# Shaping a minibinder against YdeE

The binder covers a mixed surface on YdeE, a putative transcriptional regulator from Thermoactinomycetaceae. Helices, strands and loops all contribute to this patch, placing prolines and aromatic rings among charged side chains. The 91-residue minibinder lays a helix across it, with further contacts from its own strands and loops.

Target sequence: MQGRILTKESFQFMGIGWTGPYTMSREIPHIWENFISRIKEIPNQVQPGVFVSPCHDRVTDFTCYIGVEVDSANQVPKGMLTLTVPTQRYAVFVHKGPIKTTPETYRKAWTWIERMGYIKDHSTLGLEVFDKRYIPSIDDPGSPDNMYEIYIPIKKK

Starting binder sequence: MKVKRLILRIEDEDGEILEEDGEDEDDPDSPYVPLFIDDRFIARLRRTPDGRVVLIVRILGKPPSPEDIDEARDWARQILRYYFAYGDDDD

Predicted starting complex, target first:
């Protein structure tokens, strides 16, 4: 598996946040459906058609955000939030296939990261970035042709 | 306190339990479904009759280090996140 290393500059995020135990992740598709139905409430998207999901995994639960990059945080729709995602170095990979097979992509990505002399940075947000190749809530999550990007935060060993 | 819906188990290659969150009181003969296999880990899943999930990650090869166990645990969390969100319950 081929990855690439880049630094993504700080950006403003707007969307819906969710925190819960790993056994309740079935709520995530519902949050995607809710967010997508409300996308027109956010007119200042930096890249229309591109969705960003920052996430932070912890021991017993995880936080997942579902939304978009915006150019300003001035008009936050009811029930949504905004946050600043910090400048961060990432290893970036493309997942291809059914969404349920994503853990295999993460496993291969971690091996690649170690081989390149980096380690995963557990102290910051990972990102998943979606575009027309697979839009959650809209496209079939079981399709073998689905593609989306995984951004794994890294630091030098 | 609610009964845990998940039992997570990390094993060495001989099946010795290195770490476990929850207790599985069901018959161990219930079939596991292999989810993922690579050169370092095997992930398998079983549903108990009462609807709980047992996820086992077995670490292959040399005696596992603390780093191997941390990595297995991180991978188990990724499996759970996507299995419960997008997994096929019909199988």
């Amino acid at each position: 598996m081929q990855g690439r290393i880049l630094t993504k500059e700080s950006f403003q995020f707007m969307g819906i946040g969710w925190t819960g135990p790993y056994t309740m992740s079935r709520e995530i598709p519902h949050i995607w459906e809710n967010f997508i139905s409300r996308i027109k409430e956010i007119p200042n998207q930096v890249q229309p058609g591109v969705f960003v999901s920052p996430c932070h995994d912890r021991v017993t639960d995880f936080t997942c955000y579902i939304g978009v990059e915006v150019d300003s945080a001035n008009q936050v729709p009811k029930g949504m939030l905004t946050l600043t995602v910090p400048t961060q170095r990432y290893a970036v990979f493309v997942h291809k296939g059914p969404i349920k097979t994503t853990p295999e992509t993460y496993r291969k990505a971690w091996t690649w990261i170690e081989r390149m002399g980096y380690i995963k940075d557990h102290s910051t947000l990972g990102l998943e970035v979606f575009d027309k190749r697979y839009i959650p809530s809209i496209d079939d999550p079981g399709s073998p042709d689905n593609m989306y990007e995984i951004y794994i935060p890294i630091k030098k060993k | 306190m609610k009964v845990k819906r998940l039992i997570l188990r990390i094993e060495d290659e001989d099946g010795e339990i290195l770490e476990e969150d929850g207790e599985d009181e069901d018959d161990p003969d219930s079939p596991y479904v292999p989810l993922f296999i690579d050169d370092r880990f095997i992930a398998r899943l079983r549903r108990t009759p009462d609807g709980r999930v047992v996820l086992i990650v077995r670490i292959l090869g040399k005696p596992p280090s603390p780093e191997d166990i941390d990595e297995a645990r991180d991978w188990a969390r990724q499996i759970l996140r996507y299995y419960f969100a997008y997994g096929d319950d019909d199988d």

All structures and binding outcomes here are computed rather than measured. Each mutant is made from and compared with the current lead, the best design so far, which at first is the starting binder.

## 1. W75E + I79W

Which is predicted to bind more tightly, the W75E + I79W mutant or the starting binder?

The starting binder, which stays the lead. On its helix, W75 lies against target P103, R107 and W110 and hydrogen-bonds to the P103 backbone. Glutamate keeps only the R107 contact, now with a salt bridge. The larger side chain at binder position 79 reaches target E104 as well as P103. Losing the ring at 75 may outweigh these gains, though the replacements are not tested separately.

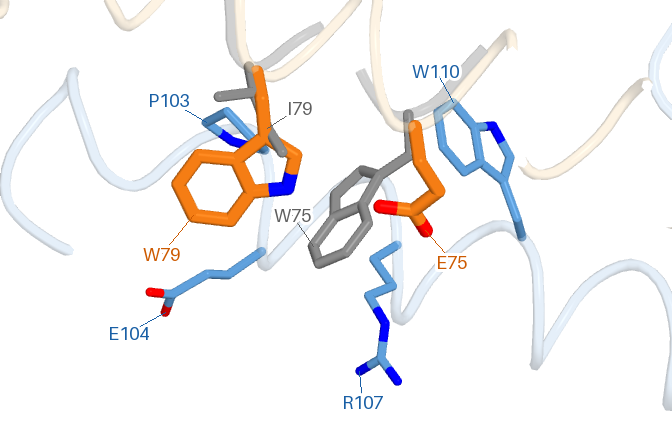
W75E + I79W near target P103, E104, R107 and W110, with old side chains gray, new ones orange and target residues blue. The close-ups each come from a single predicted structure, whose polar contacts are dashed; only those that persist from model to model count as bonds in the text.

## 2. F36K + Y86M

What is F36K + Y86M expected to do to complex formation?

It is predicted to disfavor it strongly, so the pair is dropped. In the lead, strand residue F36 rests on target P103 and E104, while helix residue Y86 meets target P29, I99, K100 and P141. The mutant cannot be placed reliably on the target. Removing aromatic cover from these largely nonpolar spots is a plausible cause.

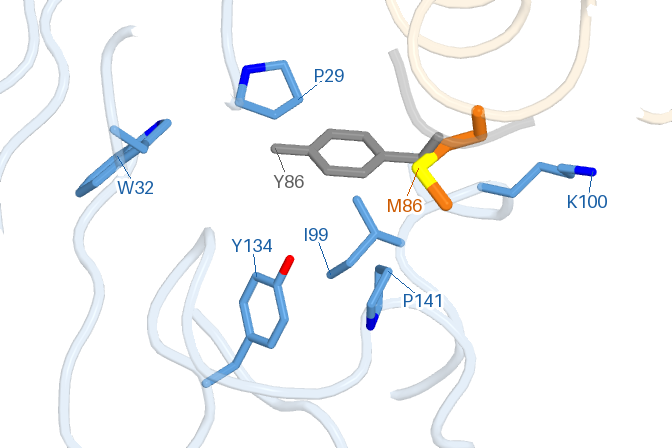
Y86M with target P29, I99, K100 and P141.

## 3. A85E

Is binding preserved in the A85E mutant?

No, predicted binding falls sharply, and alanine stays. Binder A85 sits against target S25 and P29, with a backbone hydrogen bond to S25. No dependable model of the mutant complex emerges, but the site may be too tight for a longer, charged side chain.

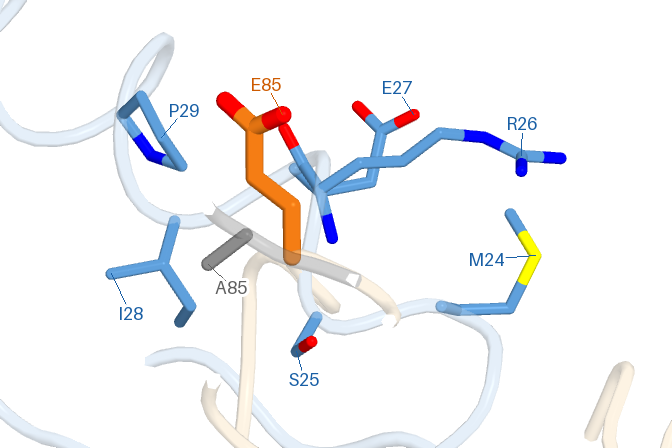
A85E laid onto the earlier design's pose, beside target S25, R26, I28 and P29.

## 4. D21V + F36Y

Could D21V + F36Y give the binder a tighter hold?

Yes, the modelled hold is tighter, and this mutant becomes the lead. Binder strand residue D21 has no lasting target contact, whereas valine finds a nonpolar partner in target V59. At binder position 36, tyrosine keeps a ring against target E104, though the P103 contact drops out. Binder V3 also settles against target T23. Either replacement could account for the gain.

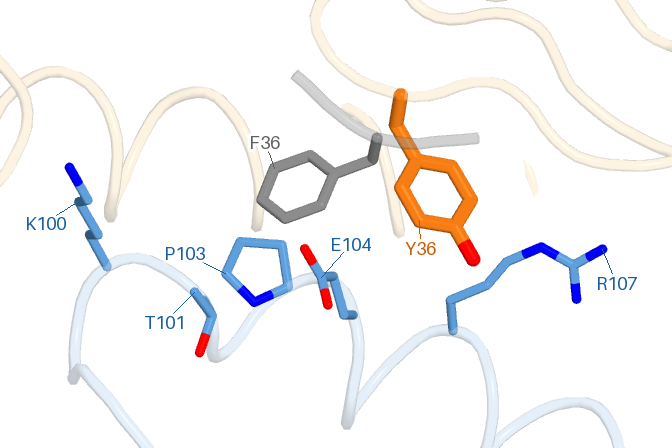
F36Y with target K100, P103 and E104.

## 5. D38Y + E71L

Between the D38Y + E71L mutant and the current lead, which binds more tightly?

The lead is predicted to, and it is retained. Its loop residue D38 and helix residue E71 each form a salt bridge with target R107. Tyrosine instead lies along target R107, K108 and T111, and leucine touches target W110 without the glutamate's hydrogen bond. The added packing seems a poor trade for charge pairing with the arginine.

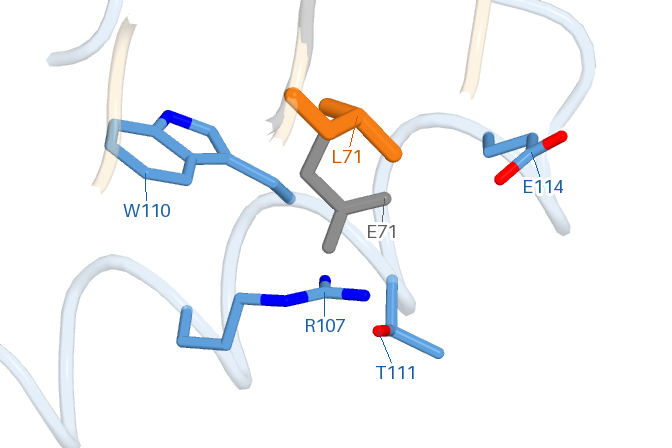
E71L with target R107, W110, T111 and E114.

## 6. W75E + A85Y

How should W75E + A85Y affect complex formation?

The prediction is strongly unfavorable, and neither replacement is kept. Binder position 75 again gives up its hydrogen bond and packing with target P103 for a salt bridge to R107, while binder E71 loses its own bridge to that arginine. Tyrosine at 85 keeps the backbone bond to target S25 and leans on I28 and P29. Its bulk may add to the cost of losing the tryptophan.

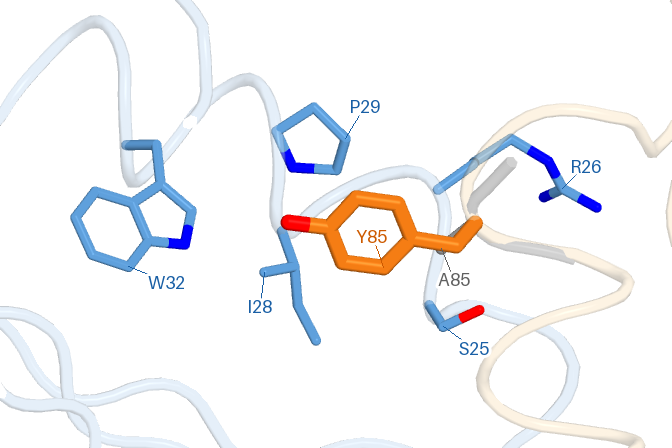
A85Y with target S25, I28, P29 and W32.

## 7. R77M

Does binding survive R77M?

Yes, predicted binding is essentially preserved, but with no clear gain the lead keeps arginine. Binder R77 touches target Y22 and hydrogen-bonds to the R58 backbone. Methionine loses that bond but spreads over target Y22, D57, R58 and V59, so broader packing may make up the difference.

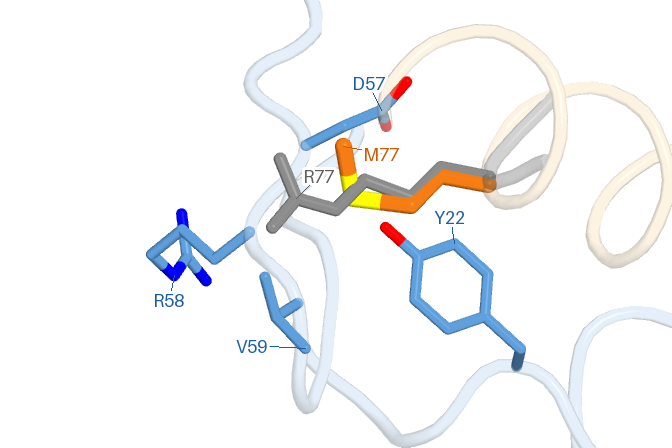
R77M with target Y22, D57, R58 and V59.

## 8. D74S + L80F

Might D74S + L80F tighten the binder's grip?

No, the computed grip is looser, and the lead stands. Serine at binder helix position 74 touches target W110 and removes a negative charge near target D57, but sacrifices a salt bridge to target K120. Binder position 80 leaves target Y22 and makes a backbone hydrogen bond to S25. Either loss could matter, as could binder Y82 and F84 slipping off target I99 and T23.

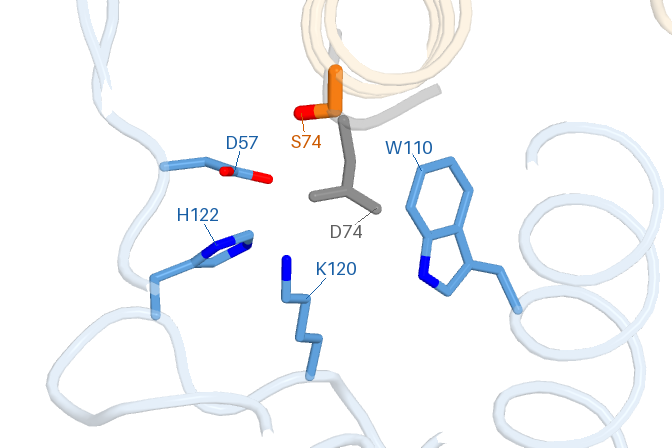
D74S with target D57, W110, K120 and H122.

## 9. V21G + Y86N

Does the V21G + Y86N mutant or the current lead have the stronger predicted binding?

The lead, by a wide margin, so it stays. Glycine removes the binder side chain that meets target V59, and asparagine puts a short polar group where a ring covers target P29, I99, K100 and P141. Lost nonpolar packing is a likely cause, though the mutant's position on the target is too uncertain to show it.

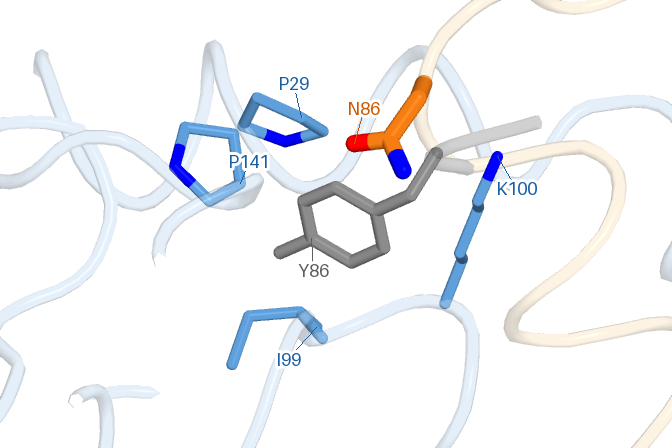
Y86N with target P29, I99, K100 and P141.

## 10. Q78V

What does Q78V mean for complex formation?

Complex formation is predicted to be favored, and Q78V joins the lead. In the middle of the binder's contact helix, Q78 hydrogen-bonds to target D57 and touches Y106. Valine gives up the bond and nestles against target P103, Y106 and W110. A compact nonpolar side chain appears to suit this cluster of rings better than a polar one.

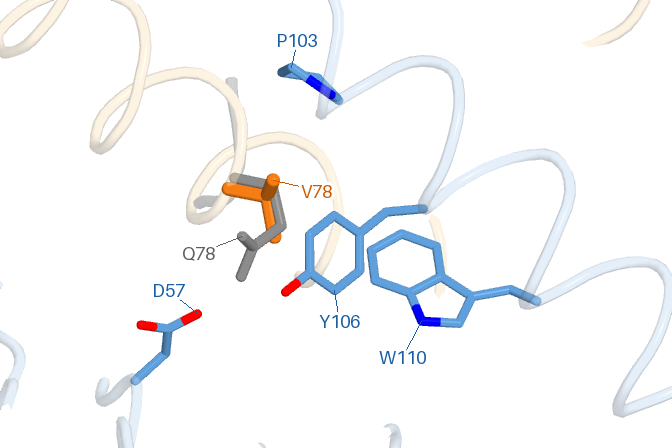
Q78V with target D57, P103, Y106 and W110.

## 11. R77T + V78D

Is binding maintained with R77T + V78D?

No, it is predicted to be greatly reduced, and the pair is discarded. Threonine at binder position 77 still touches target Y22 but loses D57 and the bond to the R58 backbone. Aspartate at 78 loses target P103 and W110 and brings a negative charge close to target D57. Repulsion and reduced packing probably act together.

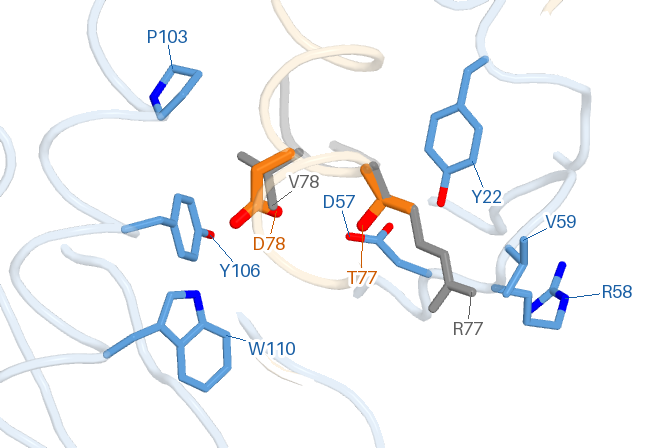
R77T + V78D with target Y22, D57, R58, P103, Y106 and W110.

## 12. L80F

Could L80F alone strengthen the hold?

No, the predicted hold is looser, so leucine stays. Either side chain rests on target Y22, but in the mutant, binder F84 loses Y22 and binder D74 no longer presses against target H122. The larger ring may unsettle the helix's fit, and it may have contributed to the loss in mutant 8.

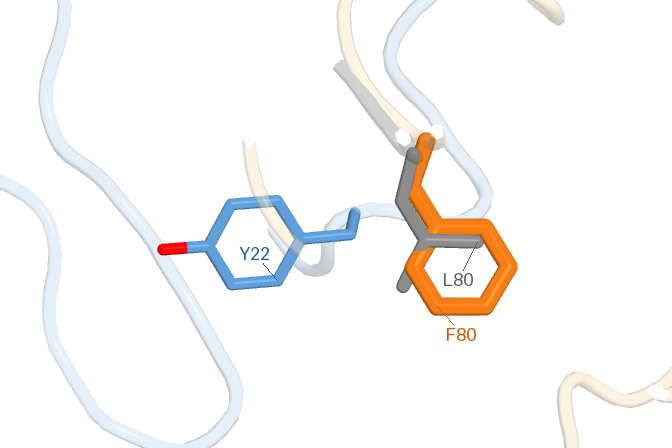
L80F beside target Y22.

## 13. V21E + F84P

Which holds the target more tightly, the V21E + F84P mutant or the current lead?

The lead does in the prediction, and it carries on unchanged. Glutamate at binder position 21 only grazes target V59. Proline at 84 gives up the ring's contacts with target Y22 and T23 and just brushes S25 and R26. Proline also lacks the backbone NH that helices use for hydrogen bonding, so local distortion may add to the lost packing.

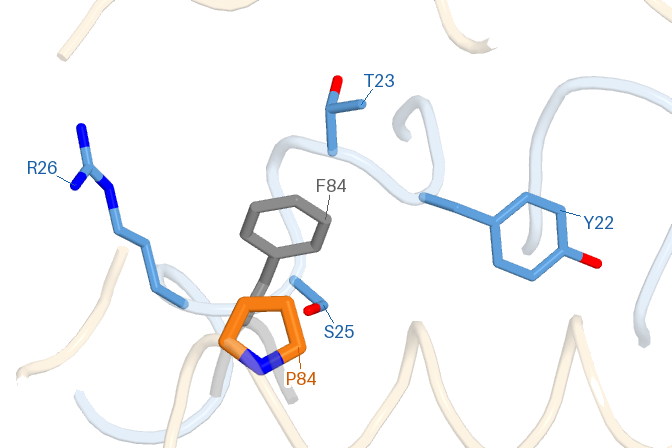
F84P with target Y22, T23, S25 and R26.

## 14. V3R + Y36D

How is complex formation expected to respond to V3R + Y36D?

It is predicted to be heavily disfavored, and the lead is kept. Binder loop residue V3 touches target T23. Binder Y36 now covers target P103 and E104 and hydrogen-bonds to the K100 backbone. Neither new side chain keeps a stable contact, which suggests that charged groups are poor substitutes for this packing.

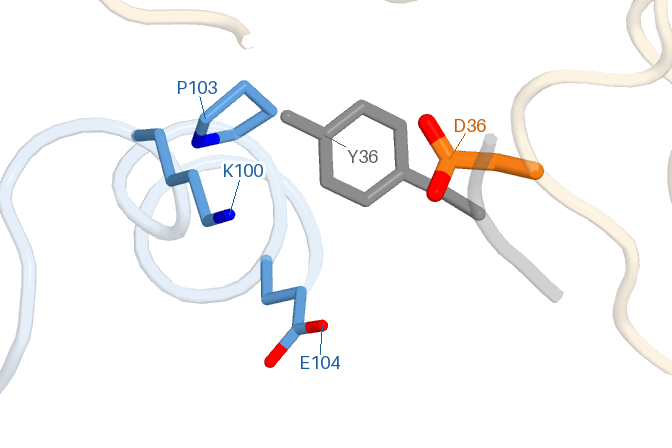
Y36D with target K100, P103 and E104.

## 15. F84Y

Is binding preserved with F84Y?

No, modelled binding is reduced, so phenylalanine remains. Binder F84 lies against target Y22 and T23, while tyrosine keeps only T23. The added hydroxyl may shift the ring off Y22, and a new salt bridge from binder D88 to target K100 apparently does not compensate.

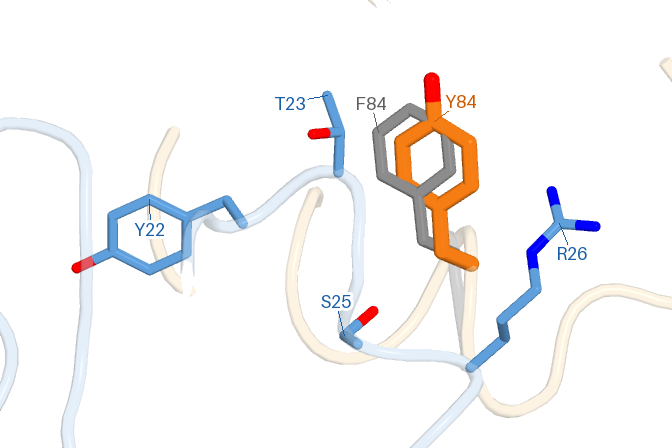
F84Y with target Y22, T23, S25 and R26.

## 16. L8Q + D70E

Can L8Q + D70E give the binder a firmer hold?

Yes, a firmer hold is predicted, and both replacements enter the lead. Binder strand residue L8 hardly reaches target V59, whereas glutamine hydrogen-bonds to its backbone. On the binder helix, D70 only skims target K120 and H122, and the longer glutamate rests against H122. Together these gains may outweigh the backbone bonds that binder R81 and A85 lose with target S25.

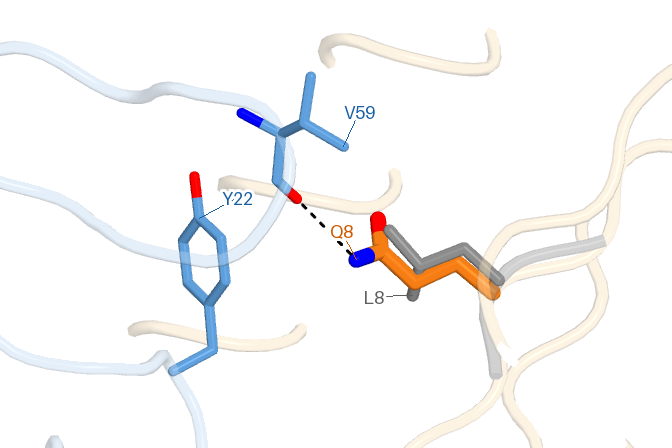
L8Q with target Y22 and V59.

## 17. P28V

Which binds more tightly, the P28V mutant or the current lead?

Neither, as their predicted binding looks equivalent, and the lead keeps proline. This binder loop position makes no persistent contact with the target as either residue, which fits the outcome.

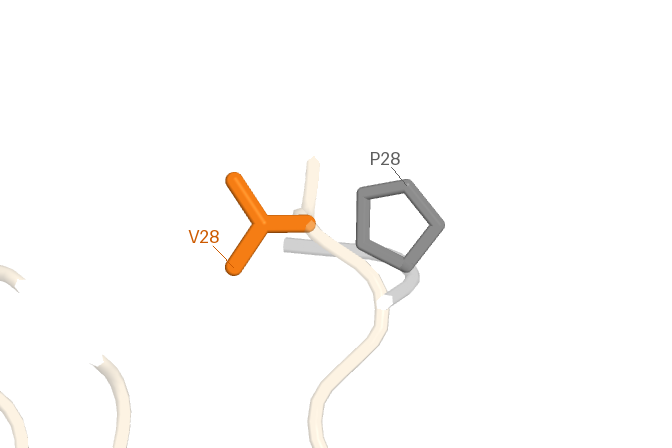
P28V, with no target residue close enough to be drawn.

## The resulting design

The best design overall is mutant 16, which carries L8Q + D21V + F36Y + D70E + Q78V. It is predicted to bind far better than the starting binder, and its interface is modelled with confidence.

Final binder sequence: MKVKRLIQRIEDEDGEILEEVGEDEDDPDSPYVPLYIDDRFIARLRRTPDGRVVLIVRILGKPPSPEDIEEARDWARVILRYYFAYGDDDD

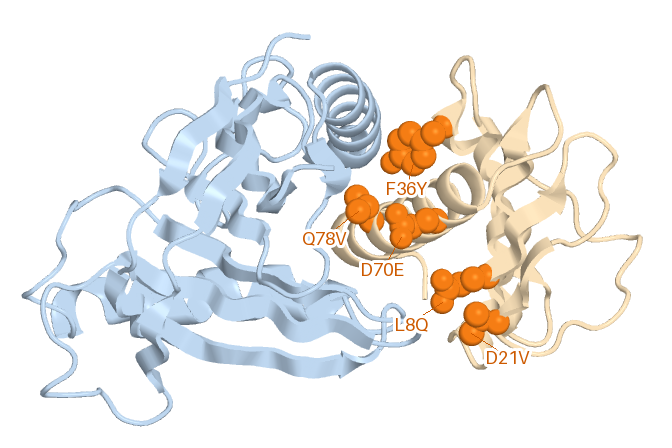
The whole final complex, with the target pale blue, the binder pale orange and the side chains that differ from the start as orange spheres.

## What does this target want from a binder?

The predictions favor a helix with closely fitted nonpolar side chains. Binder W75 and V78 cover the target around P103, Y106 and W110, and binder Y82 and Y86 extend that cover to target I99 and P29. Binder L80 and F84 meet target Y22. Single replacements give the clearest guidance: valine at 78, leucine at 80, phenylalanine at 84 and a small alanine at 85. Position 77 accepts a long side chain, either arginine or methionine.

Around this core, the favored designs have acidic residues at binder positions 38 and 71 for target R107, and at 70 and 74 for the target's K120 and H122 region. The binder strands supply an aromatic ring at 36, valine at 21 and a hydrogen-bonding glutamine at 8. These preferences come from paired replacements, so each is less certain on its own.

The predictions argue against stripping the rings from binder positions 36, 75, 84 or 86, enlarging 80 or 85, adding a hydroxyl at 84, or placing an acid at 78 next to target D57.